# Minibinder design against the Phage Tail Collar Domain

Target, the Phage Tail Collar Domain from Enterobacterales: MFLKNLGLSEGSPVIGSPFPWPHTKMPNELFASMSGMVFLKSNGASFSGTLYPKLALAYPGLTLTDLRGEFIRGWDDGRGVDSGRALLSQQGDAIRNITGKFLGYDYGGDSKAAWGGAFTYINTAGSTSAAGTAGGEVNTTFDASLVVPTAVENRPRNVAFNYIVRAA

Starting minibinder, 64 residues: GEDYIDYMDLDEMEDTLKHMKENLKEMEEYIKNGEADEDVEEAYKKTKKLFKKRMKKYLKKKKQ

The site comprised two stretches of the target. One ran from S46 to T63, with loops flanking a short helix that carried P53, K54 and L57. The other was the loop from G84 to S89. In the starting design, the binder's first helix lay against target S46, F47, G49, T50, G61 and L62, while its second helix covered target P53, K54, L57, P60 and L62. Its N-terminal loop reached target G84, L88 and S89.

All structures and binding effects described here were predicted by computation, not measured. Each trial was made on, and compared with, the best design up to that point, called the template.

Trial 1. K to R at position 46, in the binder's second helix, was predicted to weaken binding greatly. The lysine had rested against target L57, whereas the arginine variant could not be placed reliably on the target. Both residues are positive, so the bulkier guanidinium group may have been hard to accommodate. The edit was dropped.

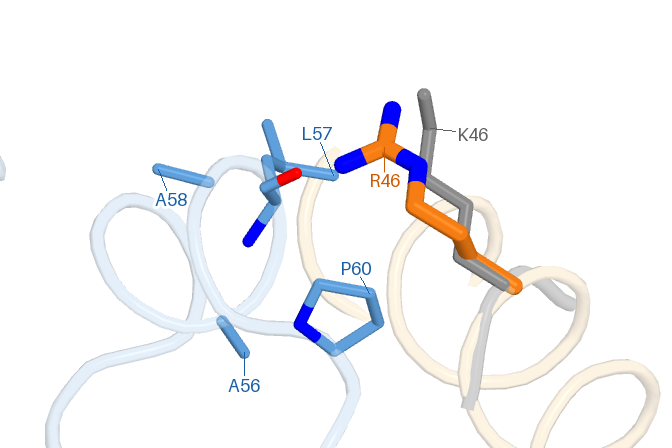
K to R at position 46, overlaid on the template's pose, with the old side chain in gray, the new one in orange and target A56, L57, A58 and P60 in blue. The close-ups each come from a single predicted structure, whose polar contacts are dashed; a bond that most other predictions lack is treated as absent in the text.

Trial 2. Changing E to M at position 2, in the binder's N-terminal loop, weakened predicted binding. The glutamate had only grazed target A86, while methionine lay against both G84 and A86. The added contact did not explain the loss, and the template kept E2.

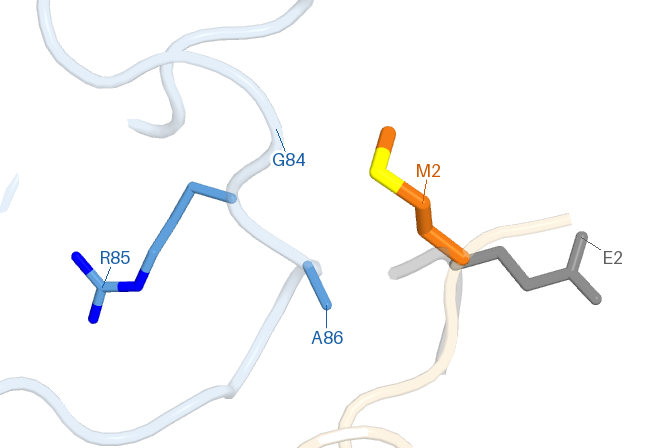
E to M at position 2, beside target G84, R85 and A86.

Trial 3. Y to F at position 7, in the same loop, left predicted binding about the same. Tyrosine had leaned on target S89, and phenylalanine, the same ring without a hydroxyl, met both A86 and S89. The hydroxyl appeared to contribute little. The edit was not adopted.

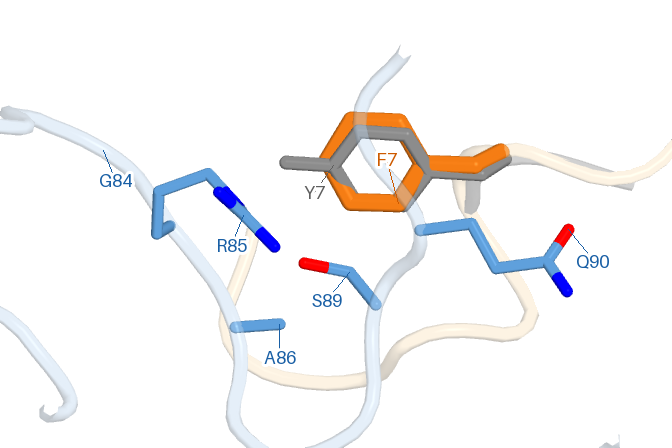
Y to F at position 7, with target G84, R85, A86, S89 and Q90.

Trial 4. With D to Y at position 39, in the second helix, binding was predicted to weaken sharply. The aspartate had sat against target P53 and K54, and the variant had no dependable position on the target. Losing a negative charge beside that lysine was one plausible cause. The template retained D39.

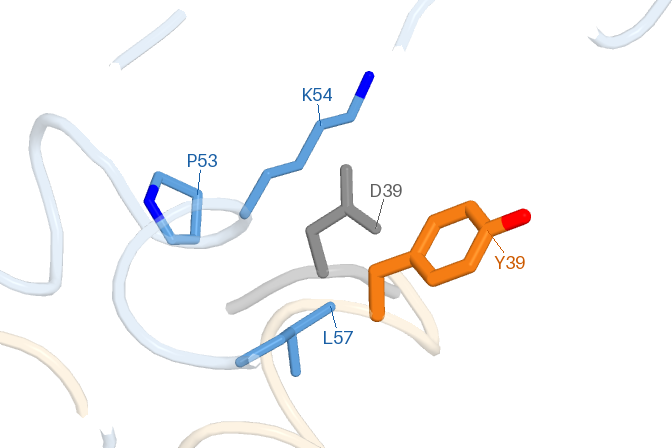
D to Y at position 39, overlaid on the template's pose near target P53, K54 and L57.

Trial 5. E to L at position 42, also in the second helix, was predicted to strengthen binding. Both side chains lay against target L57, so the partner stayed the same while the chemistry changed. Leucine probably made a better neighbour for this nonpolar residue, since it can be shielded from water without the cost of burying a charge. This variant became the template.

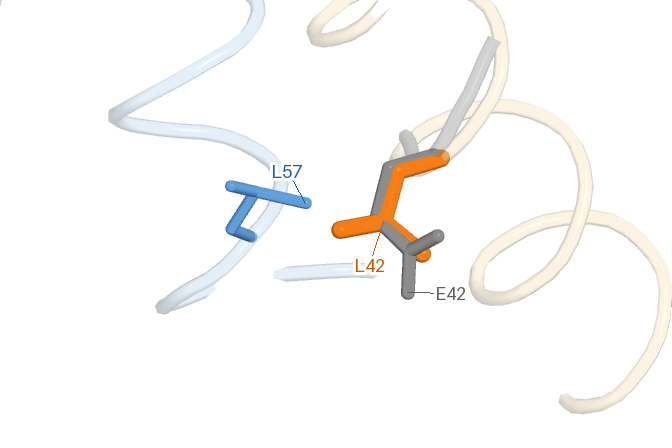
E to L at position 42, next to target L57.

Trial 6. Weaker binding was predicted for N to T at position 23, in the first helix. The asparagine had hydrogen-bonded to the backbone of target G49 and touched L62. Threonine kept only the L62 contact, probably because its shorter side chain could not reach the loop backbone as the amide had. N23 stayed.

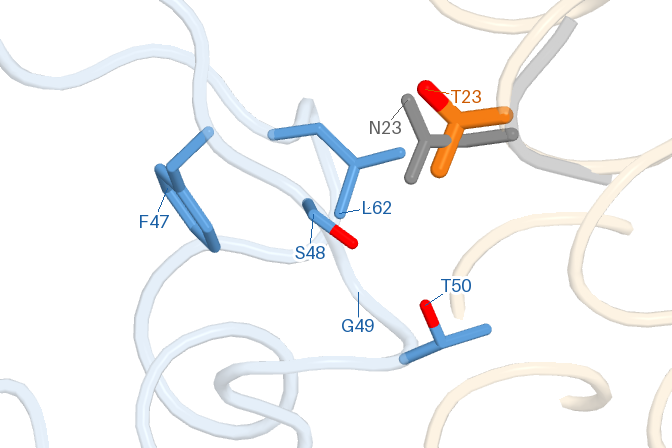
N to T at position 23, with target F47 to T50 and L62.

Trial 7. D to S at position 39 was predicted to weaken binding by a wide margin. In place of the aspartate's contacts with target P53 and K54, there was again no trustworthy bound arrangement. Small serine had fared as poorly as large tyrosine, which pointed to the missing carboxylate more than to size. The edit was discarded.

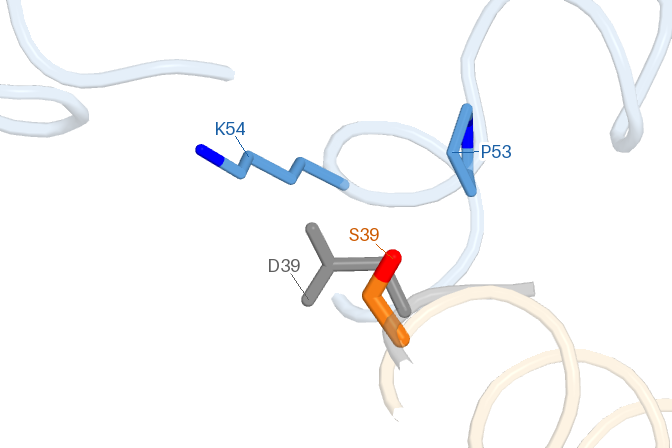
D to S at position 39, overlaid on the template's pose beside target P53 and K54.

Trial 8. Y to K at position 4, in the N-terminal loop, made little difference to predicted binding. Tyrosine had covered target L88 and S89, while lysine reached only L88. Nearby, binder Y7 gained contact with target A86 and a hydrogen bond to its backbone, which may have offset the loss. The template was unchanged.

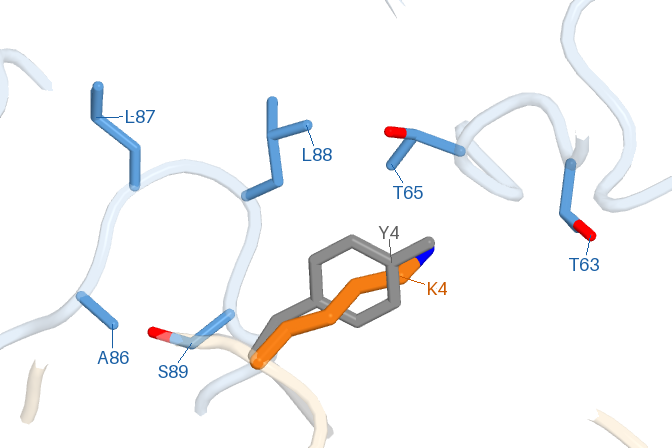
Y to K at position 4, with target T63, T65 and A86 to S89.

Trial 9. Two edits, E to P at position 2 in the loop and H to N at position 19 in the first helix, were together predicted to strengthen binding. Proline settled against target A86, which the glutamate had only brushed. The histidine had contacted target S46 and L62 and hydrogen-bonded to the F47 backbone, whereas asparagine scarcely reached S46. Binder N23 picked up a bond to that F47 backbone, and binder E26 lost its hydrogen bond to target T50. Proline may have stiffened the loop, or the smaller N19 may have made room for N23, but neither edit was tested alone. Both entered the template.

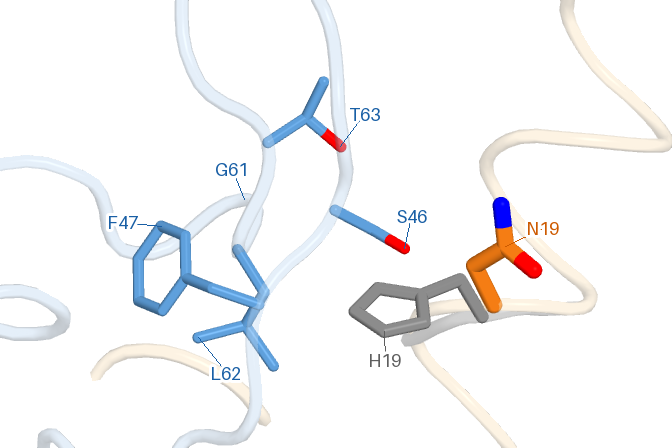
H to N at position 19, with target S46, F47, G61, L62 and T63.

Trial 10. N to I at position 19 brought a large drop in predicted binding. Isoleucine pressed against target S46, where asparagine had made only glancing contact, so closer contact was not enough. Histidine and asparagine can both form hydrogen bonds, and a branched, nonpolar side chain may have suited the serine's surroundings poorly. N19 was retained.

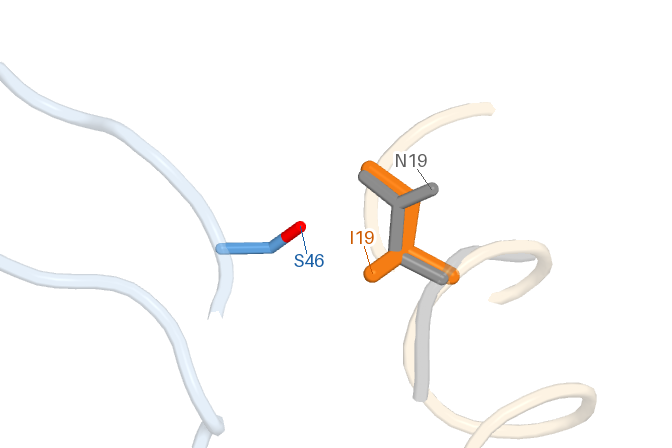
N to I at position 19, beside target S46.

Trial 11. T to R at position 16, in the first helix, was predicted to strengthen binding. The threonine had made no consistent contact with the target, but arginine extended to target T63. Its length probably widened the interface, and no salt bridge appeared that would point to its charge. The edit was carried forward.

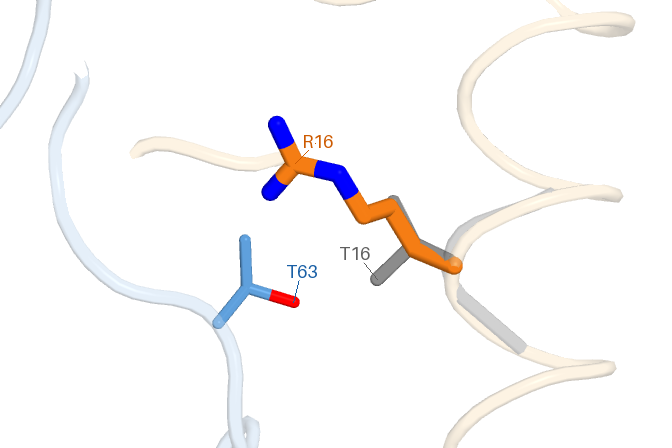
T to R at position 16, with target T63.

Trial 12. Pairing Y to L at position 30, in the first helix, with T to V at position 47, in the second, left predicted binding roughly level. Leucine rested on target T50 as tyrosine had. Valine lost the threonine's hydrogen bond to the backbone of target P60, but lay against P60 and kept the L62 contact. Two other hydrogen bonds present in this template also went, from binder N19 to target S46 and from binder N23 to the target F47 backbone. Nonpolar contact may have compensated. Neither edit was kept.

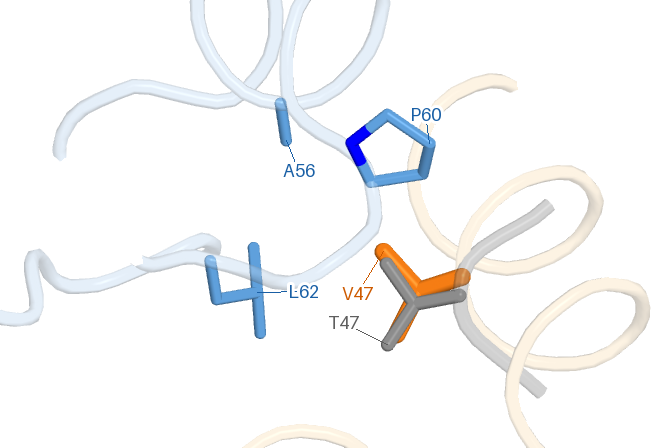
T to V at position 47, with target A56, P60 and L62.

Trial 13. On its own, T to V at position 47 was predicted to have no appreciable effect on binding. Valine again traded the hydrogen bond to target P60 for nonpolar contact while staying on L62, and binder N23 again lost its bond to target F47. Threonine and valine are similar in shape, which seemed to matter more here than the hydroxyl. The template kept T47.

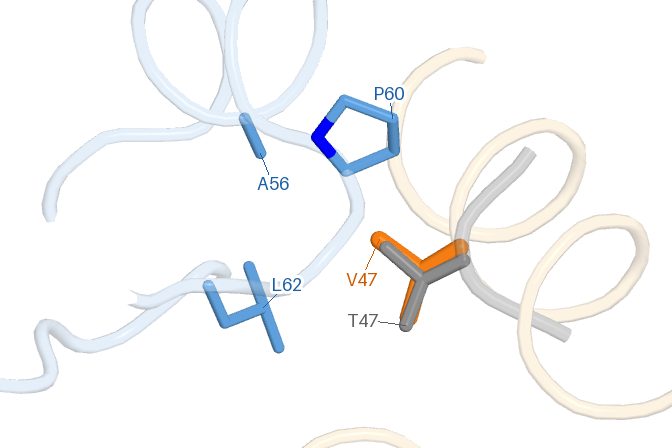
T to V at position 47 as a single edit, near target A56, P60 and L62.

Trial 14. Predicted binding held steady with Y to F at position 7 plus Y to L at position 30. In this template, binder Y7 touched target A86 and S89 and hydrogen-bonded to the A86 backbone, whereas phenylalanine only skimmed A86. Binder L30 preserved the contact with target T50, and binder N23 lost its bond to target F47. Neither tyrosine appeared essential, but the edits were not adopted.

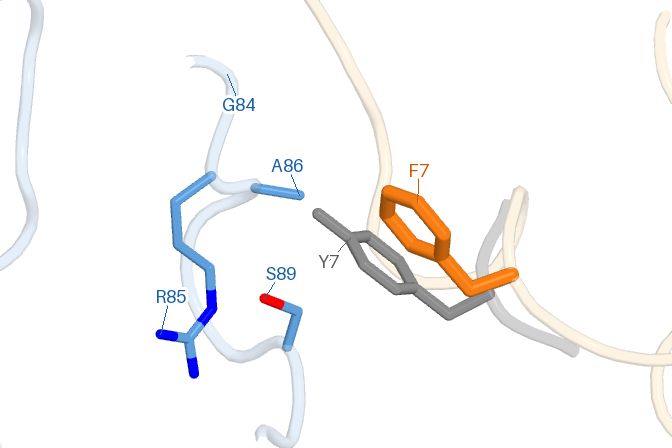
Y to F at position 7, beside target G84, R85, A86 and S89.

Trial 15. K to V at position 46 was predicted to leave binding essentially unchanged. The lysine's contact with target L57 gave way to a valine contact with target P60. A positive charge therefore seemed unnecessary here, and the arginine result, obtained on an earlier template, more likely reflected that residue's size or shape. K46 remained.

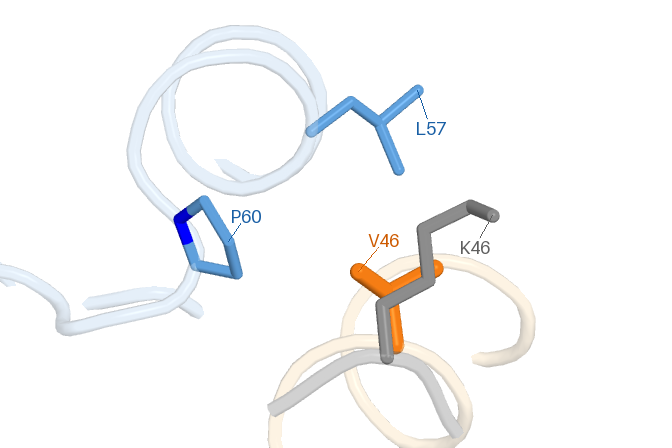
K to V at position 46, with target L57 and P60.

Trial 16. Y to F at position 7, now alone on the updated template, again gave about the same predicted binding. The hydrogen bond to target A86 and the contact with S89 disappeared, leaving light touches on G84 and A86. The tyrosine's bond may have been worth little because water can satisfy the same backbone group. The template stayed as it was.

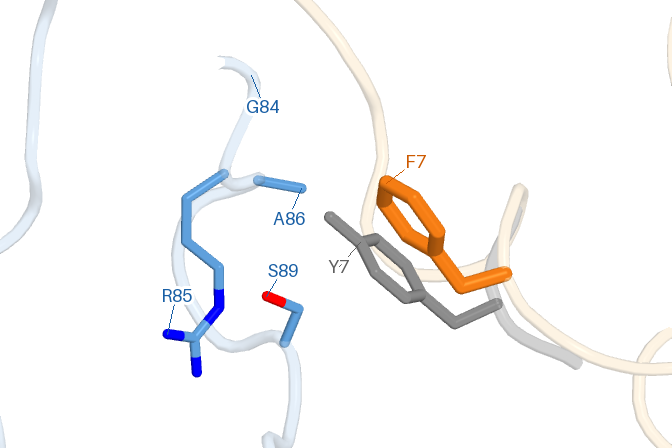
Y to F at position 7 as a single edit, with target G84, R85, A86 and S89.

Trial 17. Combining Y to F at position 7 with K to V at position 46 produced no clear change in predicted binding. Phenylalanine gave up the tyrosine's hold on target A86 and S89 for a faint contact with A86, and valine met target P60 in place of L57. Binder D39 gained a salt bridge with target K54, consistent with a role for its charge, though without a net benefit here. The pair was not kept.

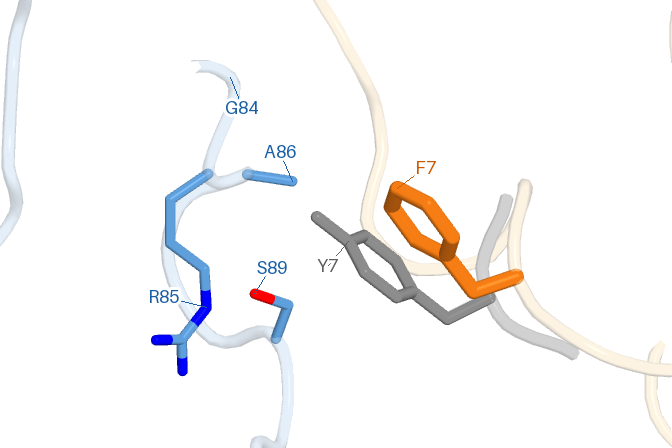
Y to F at position 7, near target G84, R85, A86 and S89.

The best design overall came from trial 11: GPDYIDYMDLDEMEDRLKNMKENLKEMEEYIKNGEADEDVELAYKKTKKLFKKRMKKYLKKKKQ

It carried E to P at position 2, T to R at position 16, H to N at position 19 and E to L at position 42. It was predicted to bind far more strongly than the starting design, and its interface was modelled with confidence.

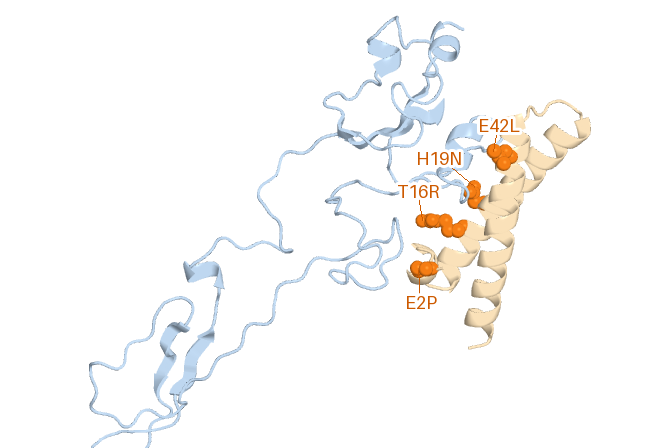
The whole final complex, with the target in pale blue, the binder in pale orange and the side chains that differ from the start as orange spheres.

Against the target's short helix, the predictions favored aspartate at binder position 39, beside target P53 and K54, and nonpolar leucine at position 42, against target L57. Along the flanking loops, they favored asparagine at binder position 23 to reach the target G49 backbone, a polar residue at position 19 near target S46, and a long arginine at position 16 to reach target T63. Proline at position 2 and asparagine at position 19 were favored as a pair. Binder M20, E26, M27, V40, A43 and L50 also lined the interface but were never varied.

The predictions were indifferent to lysine at binder position 4, phenylalanine at 7, leucine at 30 and valine at 46 or 47. They favored avoiding methionine at 2 and threonine at 23, and above all isoleucine at 19, tyrosine or serine at 39, and arginine at 46.